Side-chain requirements for a nanobody against a Bacteroidota plasmid stabilization protein

A helical surface that mixes aromatic and aliphatic side chains with charged ones poses a double problem: a binder must cover the nonpolar groups without stranding the polar groups beside them. The site considered here, on a plasmid stabilization protein from Bacteroidota, is such a surface. All structures and binding outcomes below are computed predictions, unsupported by any affinity measurement.

The target sequence is: MKIKPFSTELSDEAEADFDKSYEFYYQDSPKVADTLFIRINLSFENIKQNPKSFPVAHKDVRKYVVKKFPFVIYYRIVDAVIQVAAIFHTSRNSEIWDERI

The starting nanobody is: QVQLVESGGGLVQPGGSLRLSCAASGSSIGLSASGWYRQAPGKQRELVAHIGLRGTTKYADSVKGRFTISRDNAKNTVYLQMNSLKPEDTAVYYCNEERVIINIADDGSIDYETSWGQGTQVTVSS

Predicted complex (target, then binder):
Amino acid sequence: MKIKPFSTELSDEAEADFDKSYEFYYQDSPKVADTLFIRINLSFENIKQNPKSFPVAHKDVRKYVVKKFPFVIYYRIVDAVIQVAAIFHTSRNSEIWDERI
Amino acid sequence: QVQLVESGGGLVQPGGSLRLSCAASGSSIGLSASGWYRQAPGKQRELVAHIGLRGTTKYADSVKGRFTISRDNAKNTVYLQMNSLKPEDTAVYYCNEERVIINIADDGSIDYETSWGQGTQVTVSS
Repeated sequence: MKIKPFSTELSDEAEADFDKSYEFYYQDSPKVADTLFIRINLSFENIKQNPKSFPVAHKDVRKYVVKKFPFVIYYRIVDAVIQVAAIFHTSRNSEIWDERI
Repeated sequence: QVQLVESGGGLVQPGGSLRLSCAASGSSIGLSASGWYRQAPGKQRELVAHIGLRGTTKYADSVKGRFTISRDNAKNTVYLQMNSLKPEDTAVYYCNEERVIINIADDGSIDYETSWGQGTQVTVSS
């Protein structure tokens, strides 16, 4: 019997993080913005395949570094759900732990 | 192979309207971006309107408020509604489609396969 596959769920804050970044890139280059969108979705697929293989950053929150873009996905695993807490540019402060976790 | 066919061009008076269509054959729905471009004689081809993978749109400053790009995924067709047409809108209008190709077996390489239509003439003249 197969184990139930993981699903991905973005918090409102994580979705807003991505929307802001996407719109910023889209103004300058729609292709770069769309490429970022694809990279984020590929990252979700990679996480779902091996959700516990990426480093813990804080408590039960894990950190995935997005390929080819300076972005990090912060997520936690709840049952069979990948809960995405943040999608940040790598230069951002890590104060997320006080407000979102 | 994706083939794009533009239609809806023609001769129209200033202030008139036209609706361009770009019908695609063989396209996958949901993983392509589309754009309308135009080229007047002796000028470079310029972006008129773009619709991205997520449906976000972008317009050239010269057409904002007058032109609207939209996409009907069920019909594999992208439209350009052109209102309040001006003589300076006279050009050959081309659509393109940028289909995303993801190589999962590689390092997750992302390639783009771009297809262009042959163009449709829009002439705005008294």

Numbering runs sequentially along each chain rather than by an antibody scheme. Each mutant is built on and compared with the template, the best design so far, and all mutations are in the nanobody.

S109Y replaces a CDR3 serine that only grazes target R39. The mutant ranks about level with the template and is not kept. The tyrosine is equally peripheral, so its ring apparently finds nothing useful to cover.

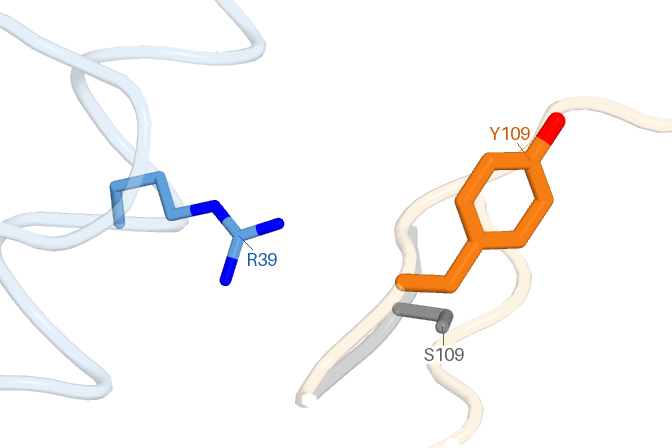
S109Y beside target R39, with the old side chain in gray, the new one in orange and the target in blue. Only one of the repeated predictions is pictured each time, with dashes for its possible hydrogen bonds; the text follows the consensus of the predictions, so the two can differ.

G108N alters the neighbouring glycine, which makes a backbone hydrogen bond to target R39. This mutant ranks better and becomes the template. The asparagine makes the same bond, so the contacts leave the gain unexplained.

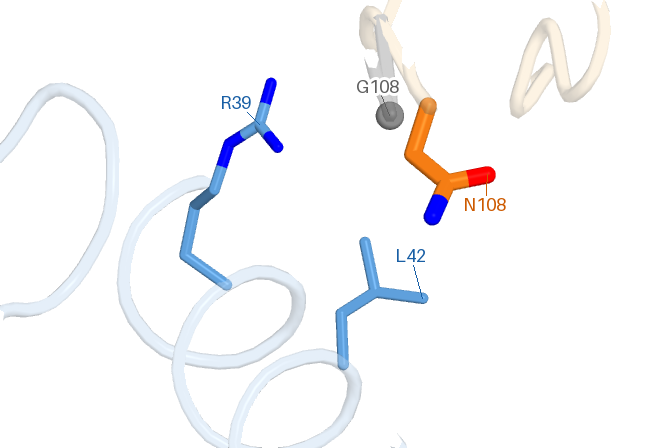
G108N with target R39 and L42.

In CDR2, G52K and T57F replace a glycine with a backbone hydrogen bond to target Y26 and a threonine that skims Y26 and Q27. The pair comes out far behind in the prediction. No reliable binding arrangement emerges. A long lysine may not fit so close to Y26, although the phenylalanine could also be responsible.

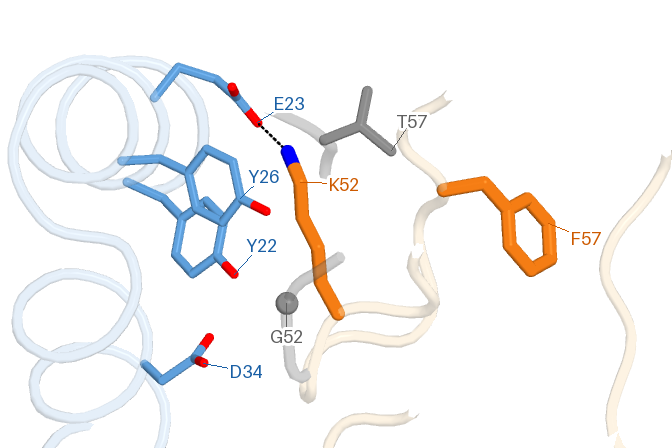
G52K and T57F with target Y22, E23, Y26 and D34.

K58S and Y112W involve both loops. Binder K58 lies against target Y26 and P30 and hydrogen-bonds to the Q27 backbone, while binder Y112 rests on target K31 and bonds to T35. The ranking hardly moves, and the template stays. Serine loses P30 and Q27, whereas tryptophan adds contact with target D34, so a loss and a gain may cancel.

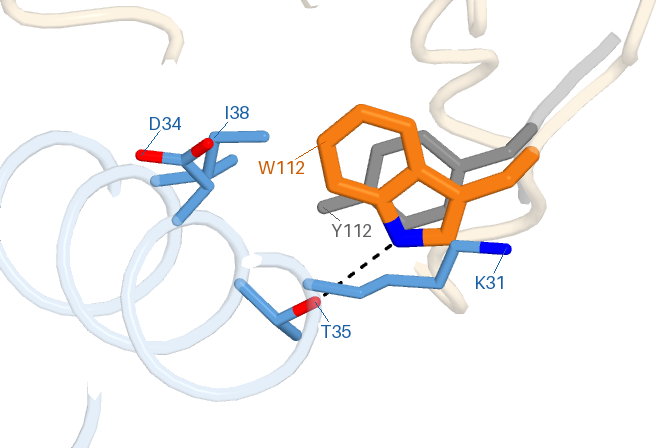
Y112W with target K31, D34, T35 and I38.

Y112W is next paired with L53I, at a leucine that contacts target D34, F37 and I38. The mutant is predicted to bind more tightly, and both mutations enter the template. Isoleucine preserves the leucine's contacts, while tryptophan holds target K31 and T35 and extends to D34 and I38. Binder D107 also gains a backbone hydrogen bond to target K67. The broader ring plausibly helps, but neither mutation is tested alone.

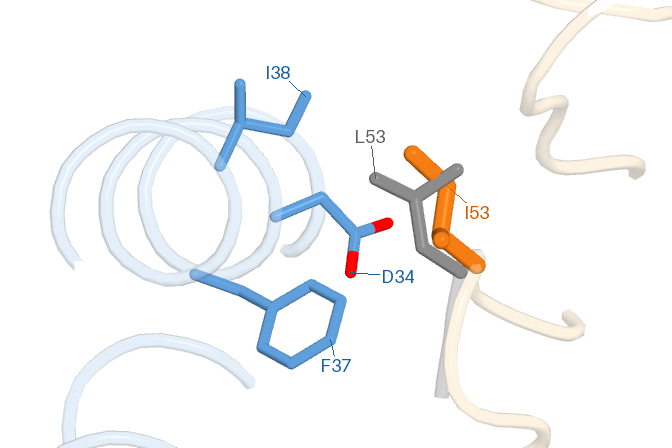
L53I with target D34, F37 and I38.

T56L accompanies K58S. Binder T56 sits against target Y22 and Y26, with a backbone hydrogen bond to the latter, and K58 spans target Y26 and Q27. The combination ranks worse. Leucine reaches target E23, but serine gives up Q27 and nearly leaves Y26, and binder H50 loses its backbone bond to Y26.

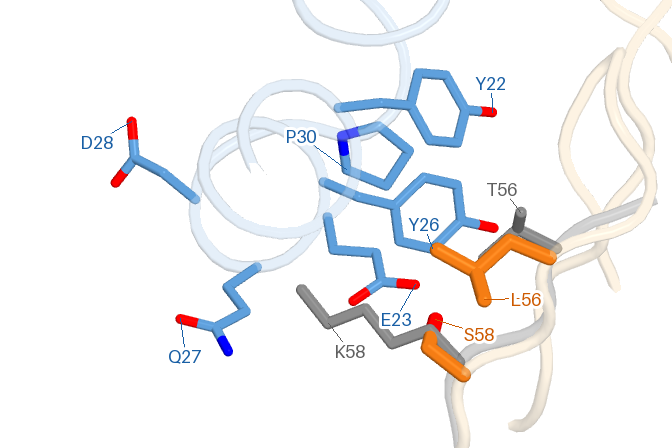
T56L and K58S with target Y22, E23, Y26, Q27, D28 and P30.

T56L alone changes the same threonine over target Y22 and Y26. Predicted binding is essentially unchanged, and the mutation is set aside. Leucine again reaches E23, while binder W112 slips off target I38. The comparison points to K58S as the liability in the preceding mutant.

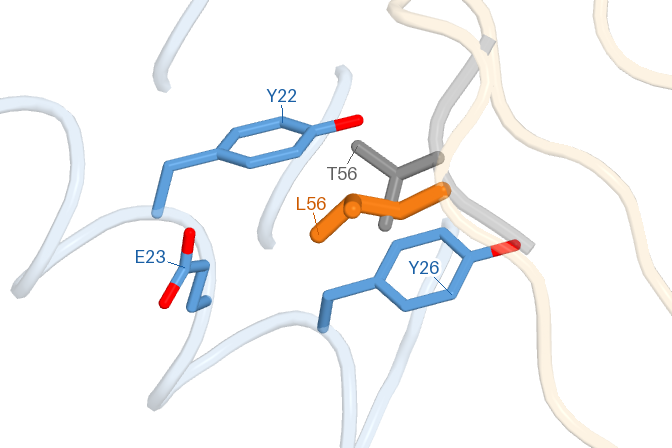
T56L with target Y22, E23 and Y26.

G52S is combined with T56L, changing two residues that make backbone hydrogen bonds to target Y26. This mutant comes out ahead in the prediction, and both mutations are carried forward. Serine lies against Y26 and hydrogen-bonds to target Y22, while leucine behaves as before. Since T56L alone is neutral, the gain probably comes from placing a small hydroxyl group by the tyrosines, at least with leucine alongside.

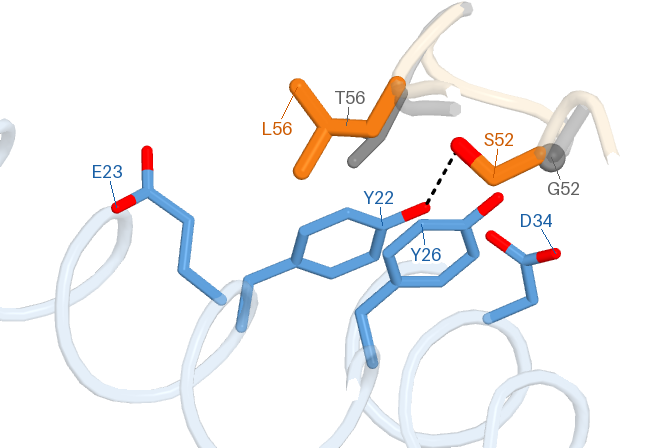
G52S and T56L with target Y22, E23, Y26 and D34.

K58N shortens the lysine that runs along target Y26 to the Q27 backbone. The mutant is predicted to bind more weakly. Asparagine still touches Y26 but misses Q27, and binder H50 loses its packing and hydrogen bonds with Y26. The reach of lysine seems to support this whole edge of the interface.

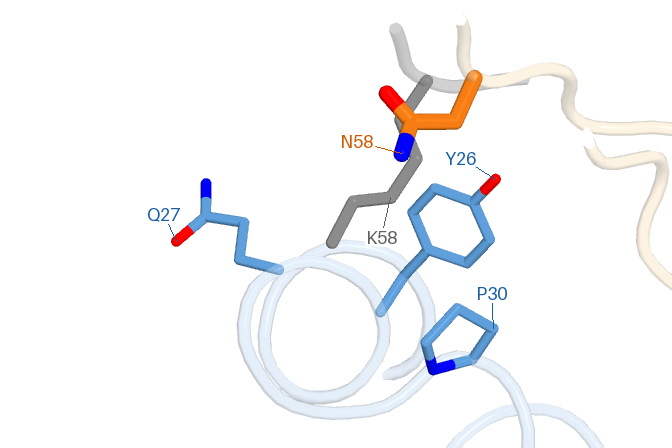
K58N with target Y26, Q27 and P30.

L56I and D107L replace the leucine covering target Y22, E23 and Y26 and an aspartate that now forms a salt bridge with target K67. Together they rank worse. Isoleucine loses E23, and L107 merely brushes target R39 and L42. The missing charge pair is a plausible cost, though it cannot be separated from the altered branching at position 56.

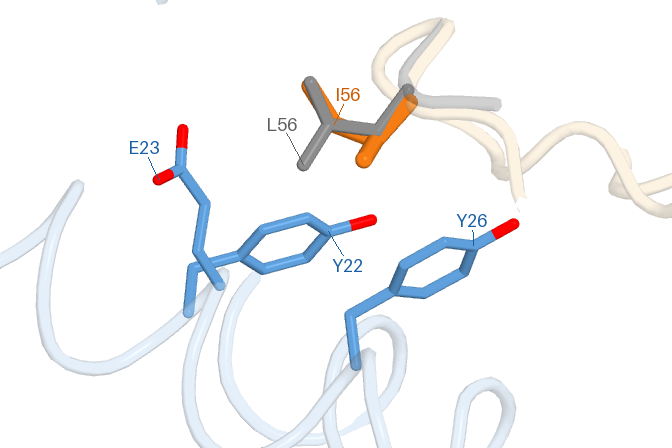
L56I with target Y22, E23 and Y26.

S52T and E98N change the serine bonded to target Y22 and a CDR3 glutamate paired with target K31. The mutant ranks far worse. Threonine keeps the Y22 bond and adds target P30, but the salt bridge disappears and binder H50 disengages from target Y26. Lost charge pairing and crowding by the added methyl group may both contribute.

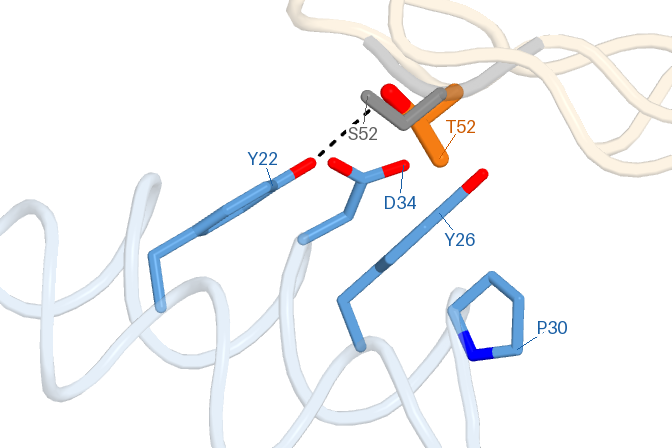
S52T with target Y22, Y26, P30 and D34.

S52T returns with L56M, both at residues that contact target Y22 and Y26. The prediction puts this pair behind the template. Methionine lacks the leucine's contact with target E23 and its backbone bond to Y26, and binder H50 again lets go of Y26. That loss recurs in both S52T mutants, suggesting that even a small branch disturbs the local fit.

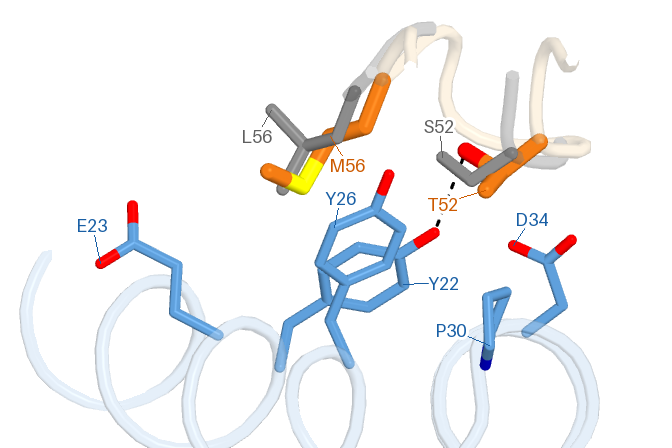
S52T and L56M with target Y22, E23, Y26, P30 and D34.

H50Y and S52I replace the histidine that engages target Y26 and P30 and the serine bonded to Y22. Predicted binding is much weaker. Tyrosine makes no persistent contact, and isoleucine touches target Y22, Y26 and D34 without the hydrogen bond. Binder L56 and K58 lose their hydrogen bonds too, as though the added bulk displaces CDR2.

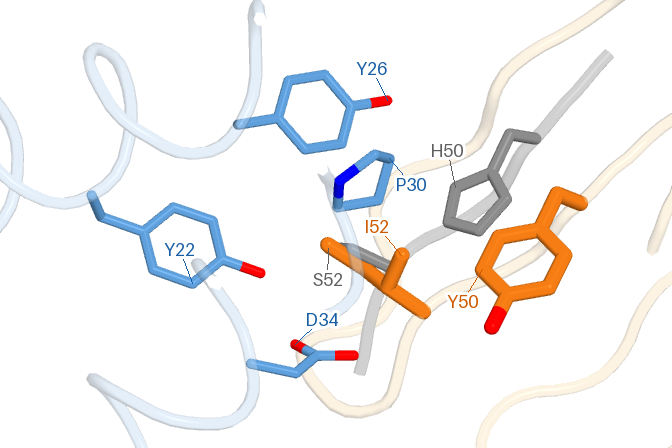
H50Y and S52I with target Y22, Y26, P30 and D34.

In CDR3, I102F and W112T alter an isoleucine resting on target I38 and the tryptophan across K31, D34 and T35. This mutant falls far behind in the prediction. Phenylalanine adds target L42, but threonine retains only K31. Binder E98 also loses its salt bridge, and binder I110 leaves target I38. Removing the large ring may unsettle its neighbours, though bulk at 102 could do so as well.

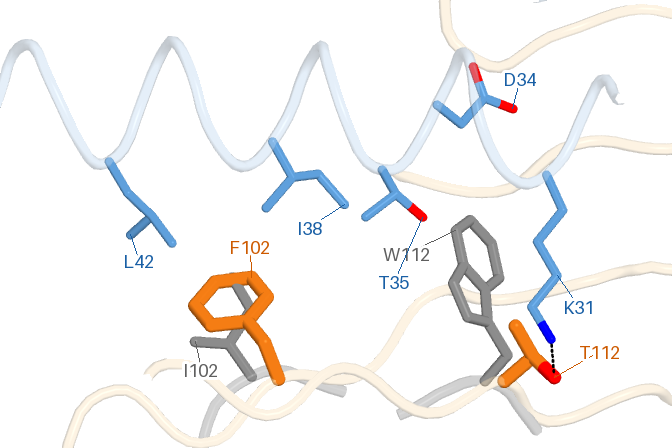
I102F and W112T with target K31, D34, T35, I38 and L42.

I53R and I102W replace one isoleucine lying on target D34 and F37 and another on I38. The result ranks far below the template. Arginine trades a backbone bond to D34 for a salt bridge, and tryptophan reaches target L42, but binder S52, E98 and W112 lose their polar links to target Y22, K31 and T35, respectively. The larger residues appear to make new contacts at the expense of established ones.

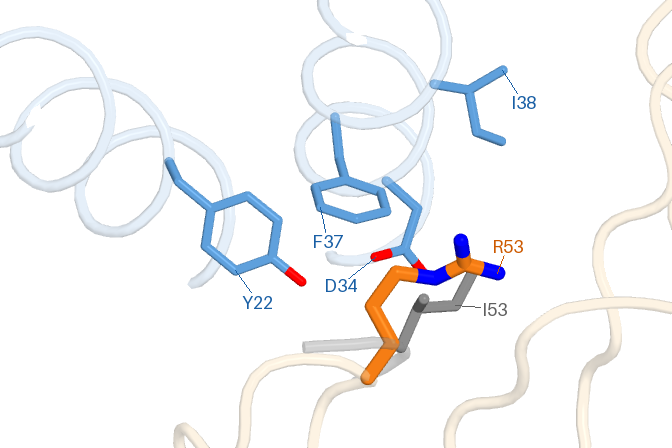
I53R with target Y22, D34, F37 and I38.

K58V and I102G shrink the lysine bonded to target Q27 and the isoleucine on target I38. The mutant is predicted to bind far more weakly. Valine touches target Y26 but cannot bond to Q27, and glycine has no lasting contact. Each loop loses a hold, and the costs probably add.

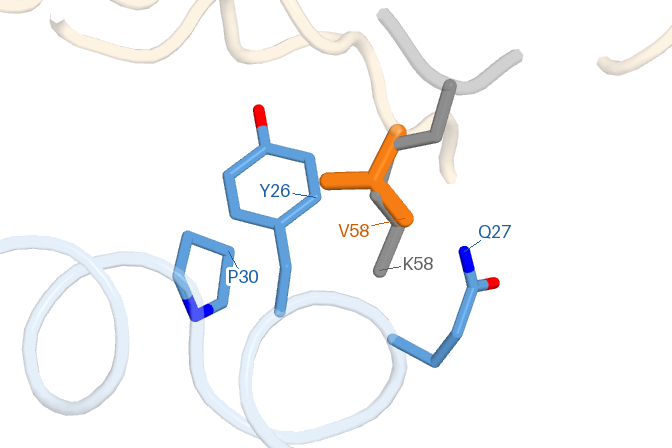
K58V with target Y26, Q27 and P30.

I51M and R54V change an isoleucine at the fringe of target Y26 and an arginine that lies against F18, Y22 and F37 while pairing with D19. The mutant ranks worse. Methionine stays marginal, and valine loses F18 and the salt bridge, making the removal of arginine the likelier cause.

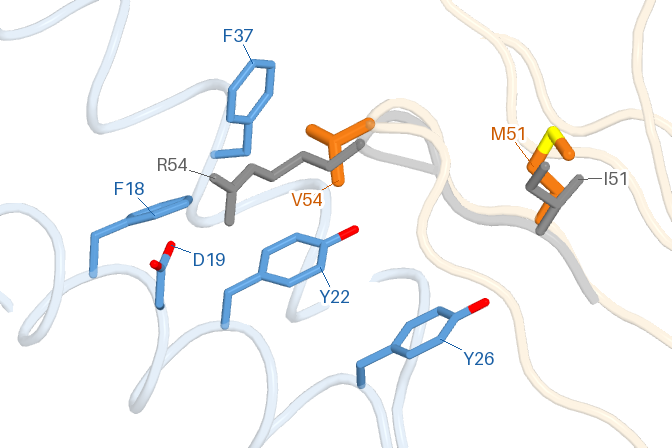
I51M and R54V with target F18, D19, Y22, Y26 and F37.

The best design overall carries G52S, L53I, T56L, G108N and Y112W. It ranks far better than the starting nanobody, and its interface is modelled with confidence.

Its sequence is: QVQLVESGGGLVQPGGSLRLSCAASGSSIGLSASGWYRQAPGKQRELVAHISIRGLTKYADSVKGRFTISRDNAKNTVYLQMNSLKPEDTAVYYCNEERVIINIADDNSIDWETSWGQGTQVTVSS

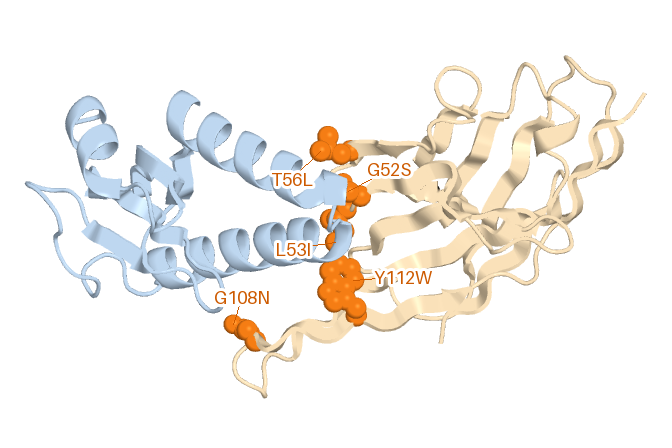
The final complex, with the target in pale blue, the binder in pale orange and side chains that differ from the start as orange spheres.

The predictions favor a CDR2 fitted closely around target Y22 and Y26: histidine at 50, a small hydrogen-bonding serine at 52, leucine at 56, and a lysine at 58 long enough to reach the target Q27 backbone. An aliphatic residue at binder position 53 covers target F37, and arginine at 54 serves both the aromatic patch and target D19.

In CDR3, they favor aliphatic side chains at 100, 102 and 110 around target I38, tryptophan at 112 across target K31, D34 and T35, and asparagine at 108 beside target R39 and L42. Acidic residues at 98 and 107 pair with target K31 and K67. Although the evidence comes mostly from paired mutations, the predictions disfavor branching or bulk at 52, shortening at 54, 58 or 112, aromatic residues or glycine at 102, and any new contact gained by sacrificing the surrounding hydrogen bonds and salt bridges.